# Designing a minibinder for a Pseudomonas KamA family radical SAM protein

Target sequence: MEYIRNNPAIEEVILSGGDPLMLSDRKLEENLAALRSIREDLLIRIHSRALSFNPFRVTDEFVAILAKYKVNAFGVHVCHPLELSVDFERAISKIRSAVPIIFSNMPLLRGVNDNEKTLHRLFIDLYRMGVKPYYLYHFMPFSPGASEYKASISQAIAIMNRLKRRVSNIALPEYVLPHAQGKFTVPLVDFEQPEDLPRFENRDCQRYYKFKNWEGQWCTWHDV

Starting binder: MIEEVKEVLKLFPEVELIRIRPNHSDKLFILDLKDKKGELYVGQPLFTNGKYKIINIVKIPKDN

Structure prediction before any mutation:
């Protein structure tokens, strides 16, 4: 709270630590009231990893709290179509009555969703229920066991390139690499060798952006 | 089931299993877990490709 008060350039606060769906209504309301008391125009975003296993937490009282404090966005964590139960969908519908923006953050997990069929179904089913697939993020293991879940970035790029041609742009999330300094967008280009990567070329005092199209042909775009 | 879940949980040595209970939705299961400090968590298993994977672990706040 004091950090936010001391930094008036901050426009948005994300409530995510300790998972907000696991808080009581009283504790959730205390946190939201404190945030809203700092500035009336502060954007408030809630992130939860618990919705798919705890959908009944979303009661009418819970929704009323979100509306009272004008929560702007609700982010859900899901990774597989099997999490998208009827109860999950009903919880989303209740949240939508109070929160204008609902989106998903989705970890890429080896052996769970690191294939085109699973990701295609996940993205479309989320979109169908009014949840924008926002980030597909690379899993960065920090424990020995977690490395079993680490998927191939090159395989993910190939999958996302194929889905880019087959699914609605609205349903296609941004593939990102989480880093201590922020999230880095992973370029969606097919390449077999480093020389296939997009690059700038300078010639005749002009700059061109060179990239491969979906047919594998080099194309240029005049930058300046 | 419990033996398979315990085997998978070896990948997460910071927590230990208290119990397995059914989720109220579509007969999915959840795991009640604790760490060495006594903090409580919910683990979310998923059965896919013939085995269980733990796809999510969420901390339960103490002061509620």
């Amino acid at each position: 709270m004091e950090y936010i008060r001391n930094n008036p350039a901050i426009e948005e606060v994300i409530l995510s630590g300790g998972d907000p769906l696991m808080l009581s209504d009283r504790k959730l309301e205390e946190n939201l009231a404190a945030l809203r008391s700092i500035r009336e125009d502060l954007l408030i975003r809630i992130h939860s990893r618990a919705l798919s296993f705890n959908p009944f937490r979303v009661t009418d009282e819970f929704v009323a709290i979100l509306a009272k404090y004008k929560v702007n966005a609700f982010g859900v964590h899901v990774c597989h179509p099997l999490e998208l139960s009827v109860d999950f969908e009903r919880a989303i519908s209740k949240i939508r009555s109070a929160v204008p923006i609902i989106f998903s953050n989705m970890p890429l997990l080896r052996g769970v969703n690191d294939n085109e069929k699973t990701l295609h179904r996940l993205f479309i089913d989320l979109y169908r229920m009014g949840v924008k697939p926002y980030y597909l993020y690379h899993f960065m293991p920090f424990s020995p066991g977690a490395s079993e879940y680490k998927a191939s970035i090159s395989q993910a790029i190939a999958i996302m390139n194929r889905l880019k041609r087959r699914v609605s742009n609205i349903a296609l999330p941004e593939y990102v690499l989480p880093h201590a300094q922020g999230k880095f967008t992973v370029p969606l280009v097919d390449f077999e060798q480093p020389e296939d990567l997009p690059r700038f070329e300078n010639r005749d005092c002009q700059r061109y952006y060179k990239f491969k199209n979906w047919e594998g042909q080099w194309c240029t775009w005049h930058d300046v | 089931m419990i033996e398979e879940v315990k085997e998978v949980l070896k990948l997460f040595p910071e927590v230990e299993l208290i119990r397995i209970r059914p989720n109220h939705s579509d007969k999915l299961f959840i795991l009640d877990l604790k760490d060495k400090k006594g903090e409580l968590y919910v683990g979310q298993p998923l059965f896919t490709n013939g085995k269980y994977k733990i796809i999510n672990i969420v901390k339960i706040p103490k002061d509620n």

All structures here are computed, and every binding outcome is a prediction from a modelled interface, not a measurement.

## Strand 3 and the periphery

Q: What does E39D/T48V do to predicted affinity?

A: It raises it, and the pair joins the parent sequence. Binder position 39 has no stable contact either way, while Val48, like threonine, only grazes target His80, Gly111 and Val112. Elsewhere, binder Phe12 reaches target Phe142 and binder Ile57 gains a backbone hydrogen bond to target Arg49, though the bond to target Gly111 disappears. Valine may suit the strand, but neither swap is isolated.

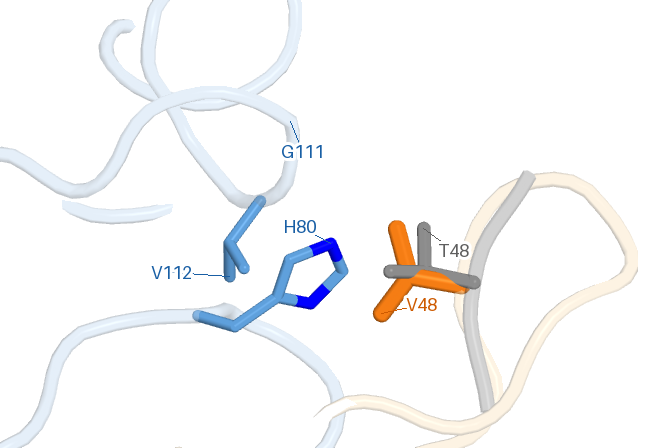
T48V near target His80, Gly111 and Val112, with the old side chain gray, the new one orange and target residues blue. Throughout, dashed lines are the polar contacts of just the one model drawn; a bond that most other predictions lack is treated as absent in the text.

Q: Does K27E/K34I gain or lose affinity compared with the parent sequence?

A: It loses predicted affinity and is dropped. Both binder lysines go, from a loop and strand 2, but neither position holds onto the target before or after. The contacts do not explain the loss.

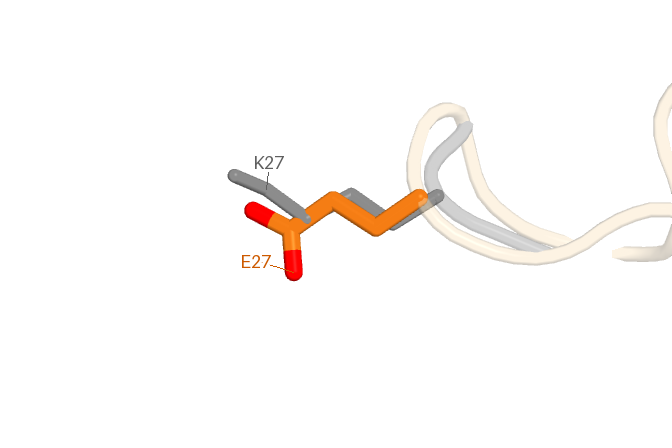
K27E, with no target residue near enough to draw.

## The tail and strand 4

Q: Would V48N/N64D bind more weakly or more strongly?

A: Much more weakly, the prediction says. The binder's terminal Asn64 hydrogen-bonds to target Met22 and Ser24 and rests against Leu23; aspartate gives this up and merely brushes Arg26. Binder position 48 keeps its faint contacts but turns polar, so either swap could contribute.

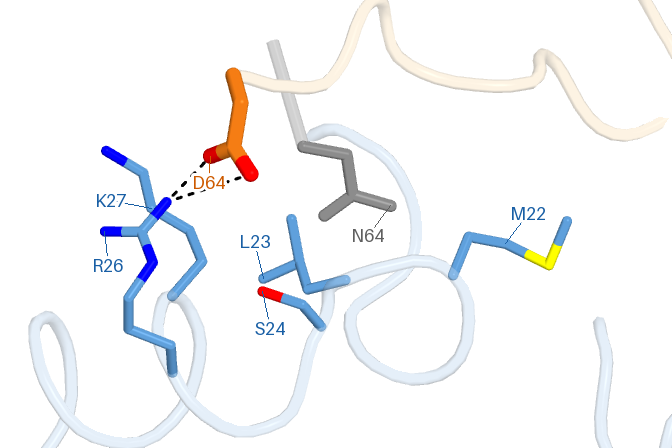
N64D beside target Met22, Leu23, Ser24, Arg26 and Lys27.

Q: Would N56Q/N64K be a gain or a loss for binding?

A: A predicted loss. Binder Asn56, on strand 4, hydrogen-bonds to both the backbone and side chain of target Arg49; the longer glutamine keeps only the backbone bond. Binder Lys64 loses the tail's hold on target Met22, Leu23 and Ser24, so neither charge seems to stand in for the amide.

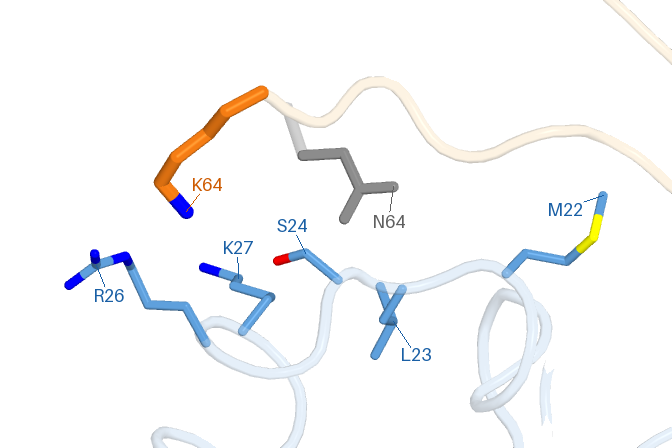
N64K beside target Met22, Leu23, Ser24, Arg26 and Lys27.

Q: In a word or two, what is the predicted consequence of V48A/I55L?

A: Steep decline. In the parent sequence, binder Ile55 nestles among target Cys79, Glu83, Leu109 and Val112. The variant cannot be placed reliably, so its contacts are unknown. Both swaps remove β-branched side chains, which generally favor strands, and that may matter.

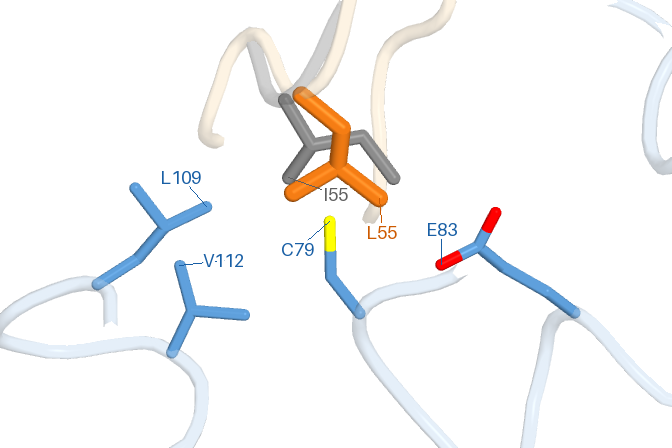
I55L with target Cys79, Glu83, Leu109 and Val112.

## The loop at binder position 24

Q: Would H24T/I57D count as affinity maturation?

A: No, it sharply erodes predicted affinity. Binder His24 lies against target Phe53, Pro55 and Phe56, whereas threonine reaches only Pro55. Binder Asp57 keeps the backbone bond to target Arg49 but loses isoleucine's contact with Phe142, as does binder Phe12. A charge is plausibly a poor partner for that aromatic ring.

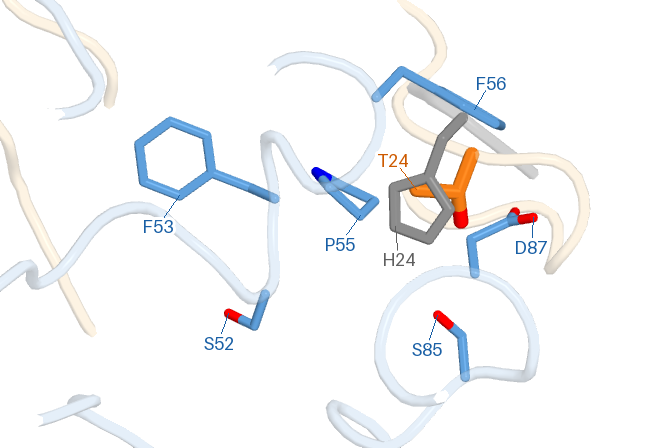
H24T near target Phe53, Pro55 and Phe56.

Q: What does H24G/P45V do to predicted affinity?

A: It raises it, and both swaps enter the parent sequence. Binder Gly24 gives up the histidine's contacts, and position 45 has no lasting contact as proline or valine. Binder Asn23 shifts its hydrogen bond from the backbone of target Phe53 to that of Ser52, and binder Leu28 meets target Glu83. Glycine may relax the loop, or valine may regularize strand 3. Since His24 appears dispensable, I57D becomes the likelier cause of the previous step's loss.

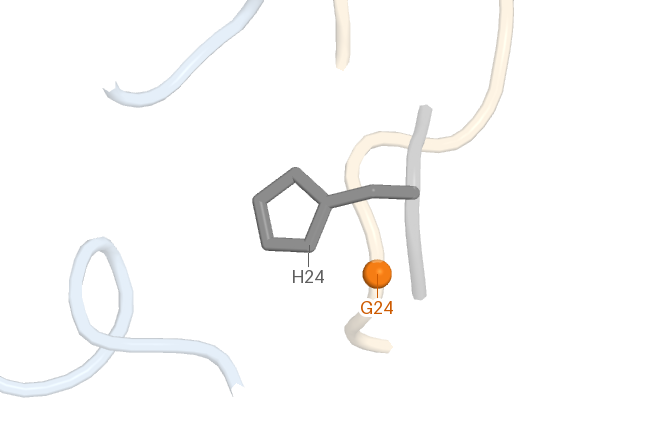
H24G, with the old binder laid onto the new pose and no target residue near enough to draw.

## Strand 4 and the helix

Q: Does I55V/P61I gain or lose affinity?

A: It loses a great deal of predicted affinity. Binder Val55 still touches target Cys79, Leu109 and Val112 but falls short of Glu83. In the binder's tail, Ile61 keeps proline's contact with target Gly18 but not Met22. Valine is β-branched too, so branching alone may not suffice at 55, though losing proline's rigidity could also be responsible.

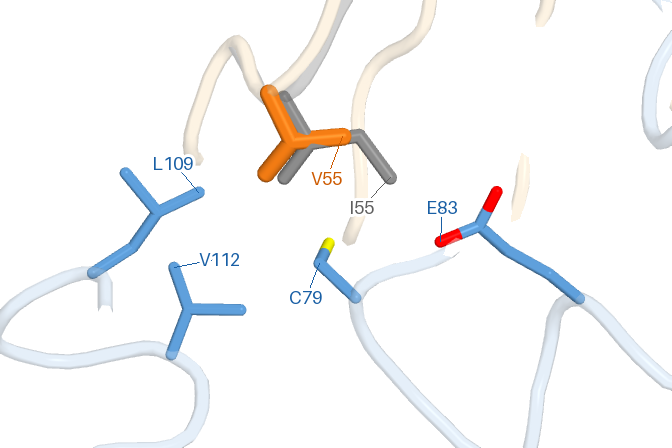
I55V among target Cys79, Glu83, Leu109 and Val112.

Q: Would L11F/N56S bind more weakly or more strongly?

A: Much more weakly, in the model. Leu11, on the binder's helix, touches target Gly145 and Glu148; phenylalanine retains only Gly145. Binder Ser56 loses the bonds to target Arg49 altogether. Taken with the glutamine variant, this suggests that asparagine's length and amide both matter.

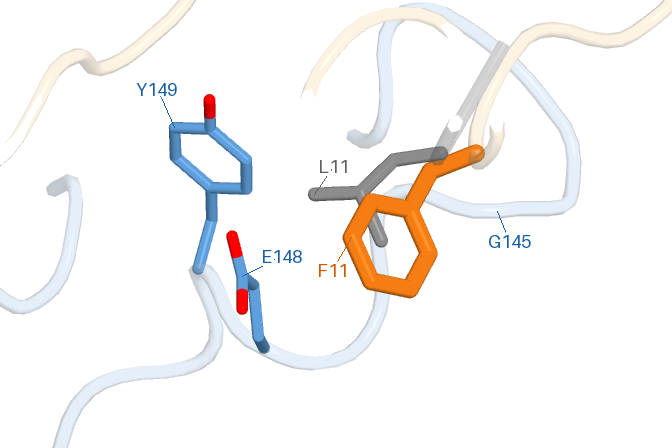
L11F near target Gly145, Glu148 and Tyr149.

## Around target Leu82 and Phe53

Q: Would K27E/N49G be a gain or a loss?

A: Neither is predicted, and the parent sequence stays. Binder Lys27 now leans on target Leu82, and glutamate only skims it. Binder Gly49 gives up a faint touch on target Gly111. Both loop contacts look expendable.

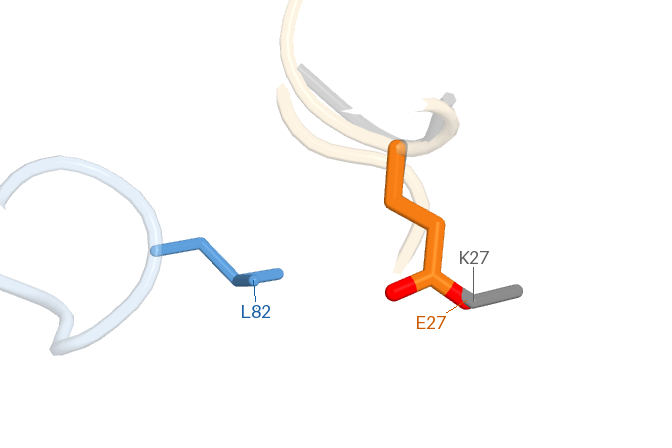
K27E beside target Leu82.

Q: What is the predicted effect of R19E/K27E?

A: Negligible, so the pair is not kept. Binder position 19, on strand 1, makes no stable contact with either charge, and Glu27 maintains the contact with target Leu82. K27E's repeated tolerance points toward K34I in the earlier loss, although the parent sequence has since changed.

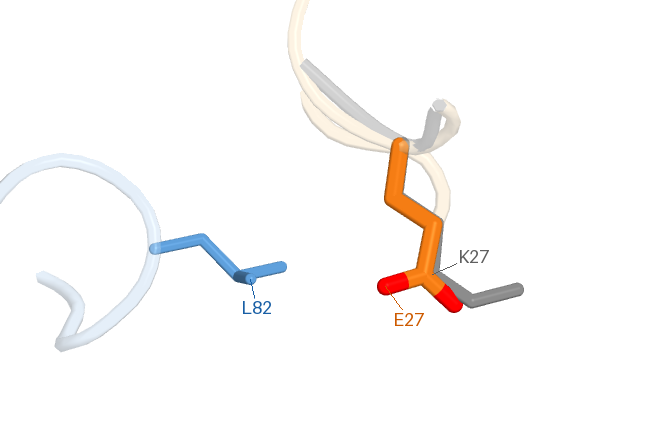
K27E next to target Leu82.

Q: Would N23F/V58N count as affinity maturation?

A: No, predicted affinity falls steeply. Binder Phe23 trades the bond to target Ser52 and contact with Phe53 for contact with Pro55. Binder Val58 spans target Asp19, Arg49 and Phe53, but asparagine retains only Phe53, and nearby binder Asn56 loses its bonds to Arg49. A small nonpolar side chain at 58 may help hold the strand in place.

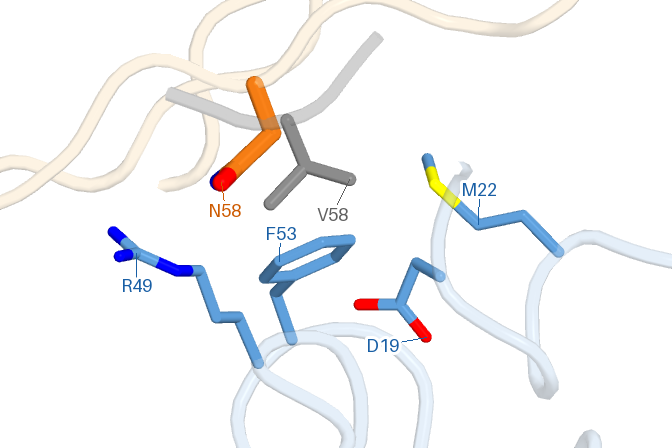
V58N among target Asp19, Met22, Arg49 and Phe53.

## From strand 4 into the tail

Q: What does K59R/I60V do to predicted affinity?

A: It leaves it about level, and the parent sequence stands. Binder Arg59, like lysine, is only loosely near target Gly18 and Met22. Binder Val60 sits more firmly against Met22 than isoleucine does, without evident benefit. Both swaps conserve the side chain's character.

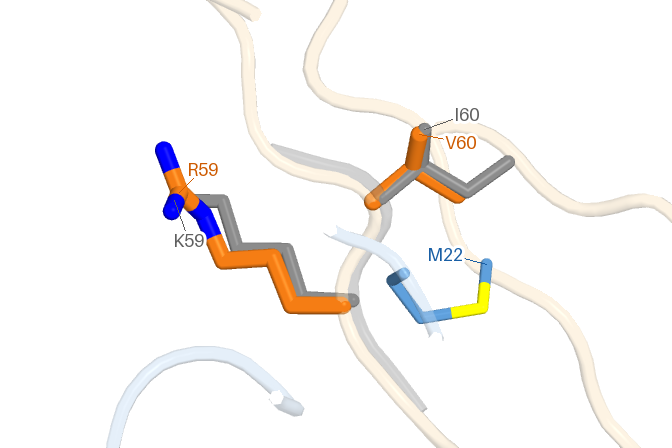
K59R and I60V near target Met22.

Q: Does I55W/D63W gain or lose affinity?

A: It is predicted to lose heavily. Binder Trp55 keeps target Cys79 and Leu109 and reaches Val78 and Pro107, but abandons Glu83 and Val112. Binder Ile30 and Leu46 also come away from target Phe53 and His80, respectively. Position 63 just grazes target Lys27 either way, so a bulky ring at 55 displacing the binder is the likelier explanation.

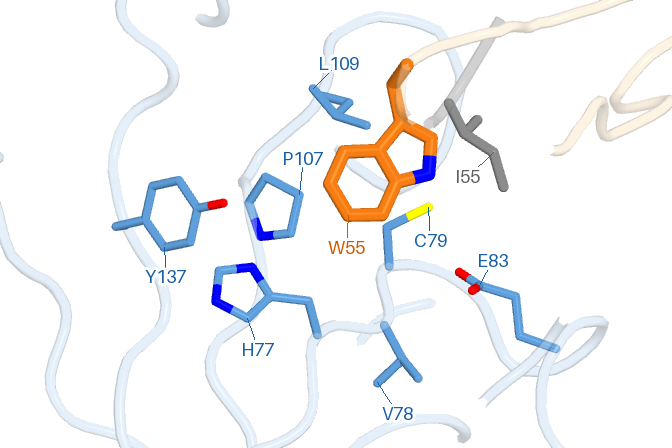
I55W near target Val78, Cys79, Glu83, Pro107 and Leu109.

Q: Would I54L/N64Q bind more weakly or more strongly?

A: Probably neither; the predictions are roughly equal, and the pair is not kept. Binder Leu54 preserves the backbone bond to target Tyr149, which needs no particular side chain. Binder Gln64 loses the bonds to target Met22 and Ser24, yet keeps Leu23 and forms a backbone bond to Arg26. A neutral amide may matter more than asparagine's exact bonds.

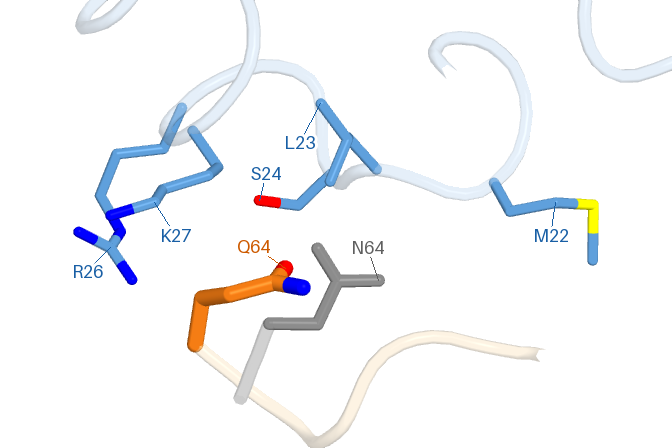
N64Q beside target Met22, Leu23, Ser24, Arg26 and Lys27.

## What the target wants

The best design carries H24G/E39D/P45V/T48V. It has a confidently modelled interface and is predicted to bind far better than the starting binder.

Final sequence: MIEEVKEVLKLFPEVELIRIRPNGSDKLFILDLKDKKGDLYVGQVLFVNGKYKIINIVKIPKDN

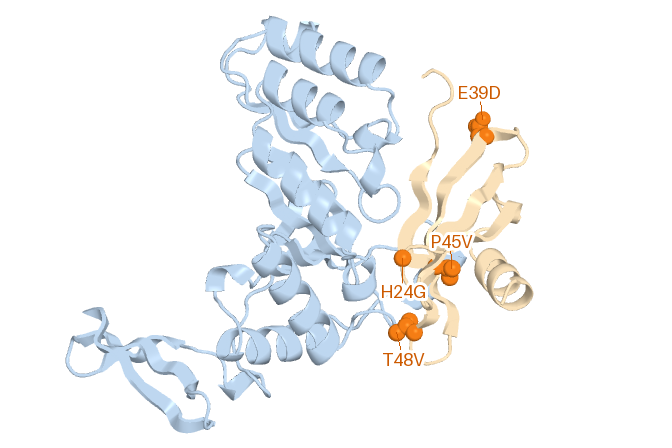
The final complex, with the target pale blue, the binder pale orange and side chains that differ from the start as orange spheres.

Because swaps come in pairs, advice on single positions is inference. The predictions favor keeping binder strand 4 largely intact: Ile55 against target Cys79, Glu83, Leu109 and Val112, Asn56 bonded to target Arg49, and nonpolar Ile57 and Val58. Target Phe53 is covered by binder Asn23, Ile30, Val42, Gln44 and Val58. Farther out, they favor binder Leu11 near target Gly145 and Glu148, Pro61 against target Met22, and a neutral amide at 64 beside target Leu23.

Away from the main contacts, the favored binder has Gly24, Val45 and Val48, while positions 19, 27, 49, 54, 59 and 60 tolerate some change. The predictions argue against reshaping binder Ile55, lengthening or shortening Asn56, putting polar side chains at 57 or 58, and placing a charged side chain at 64.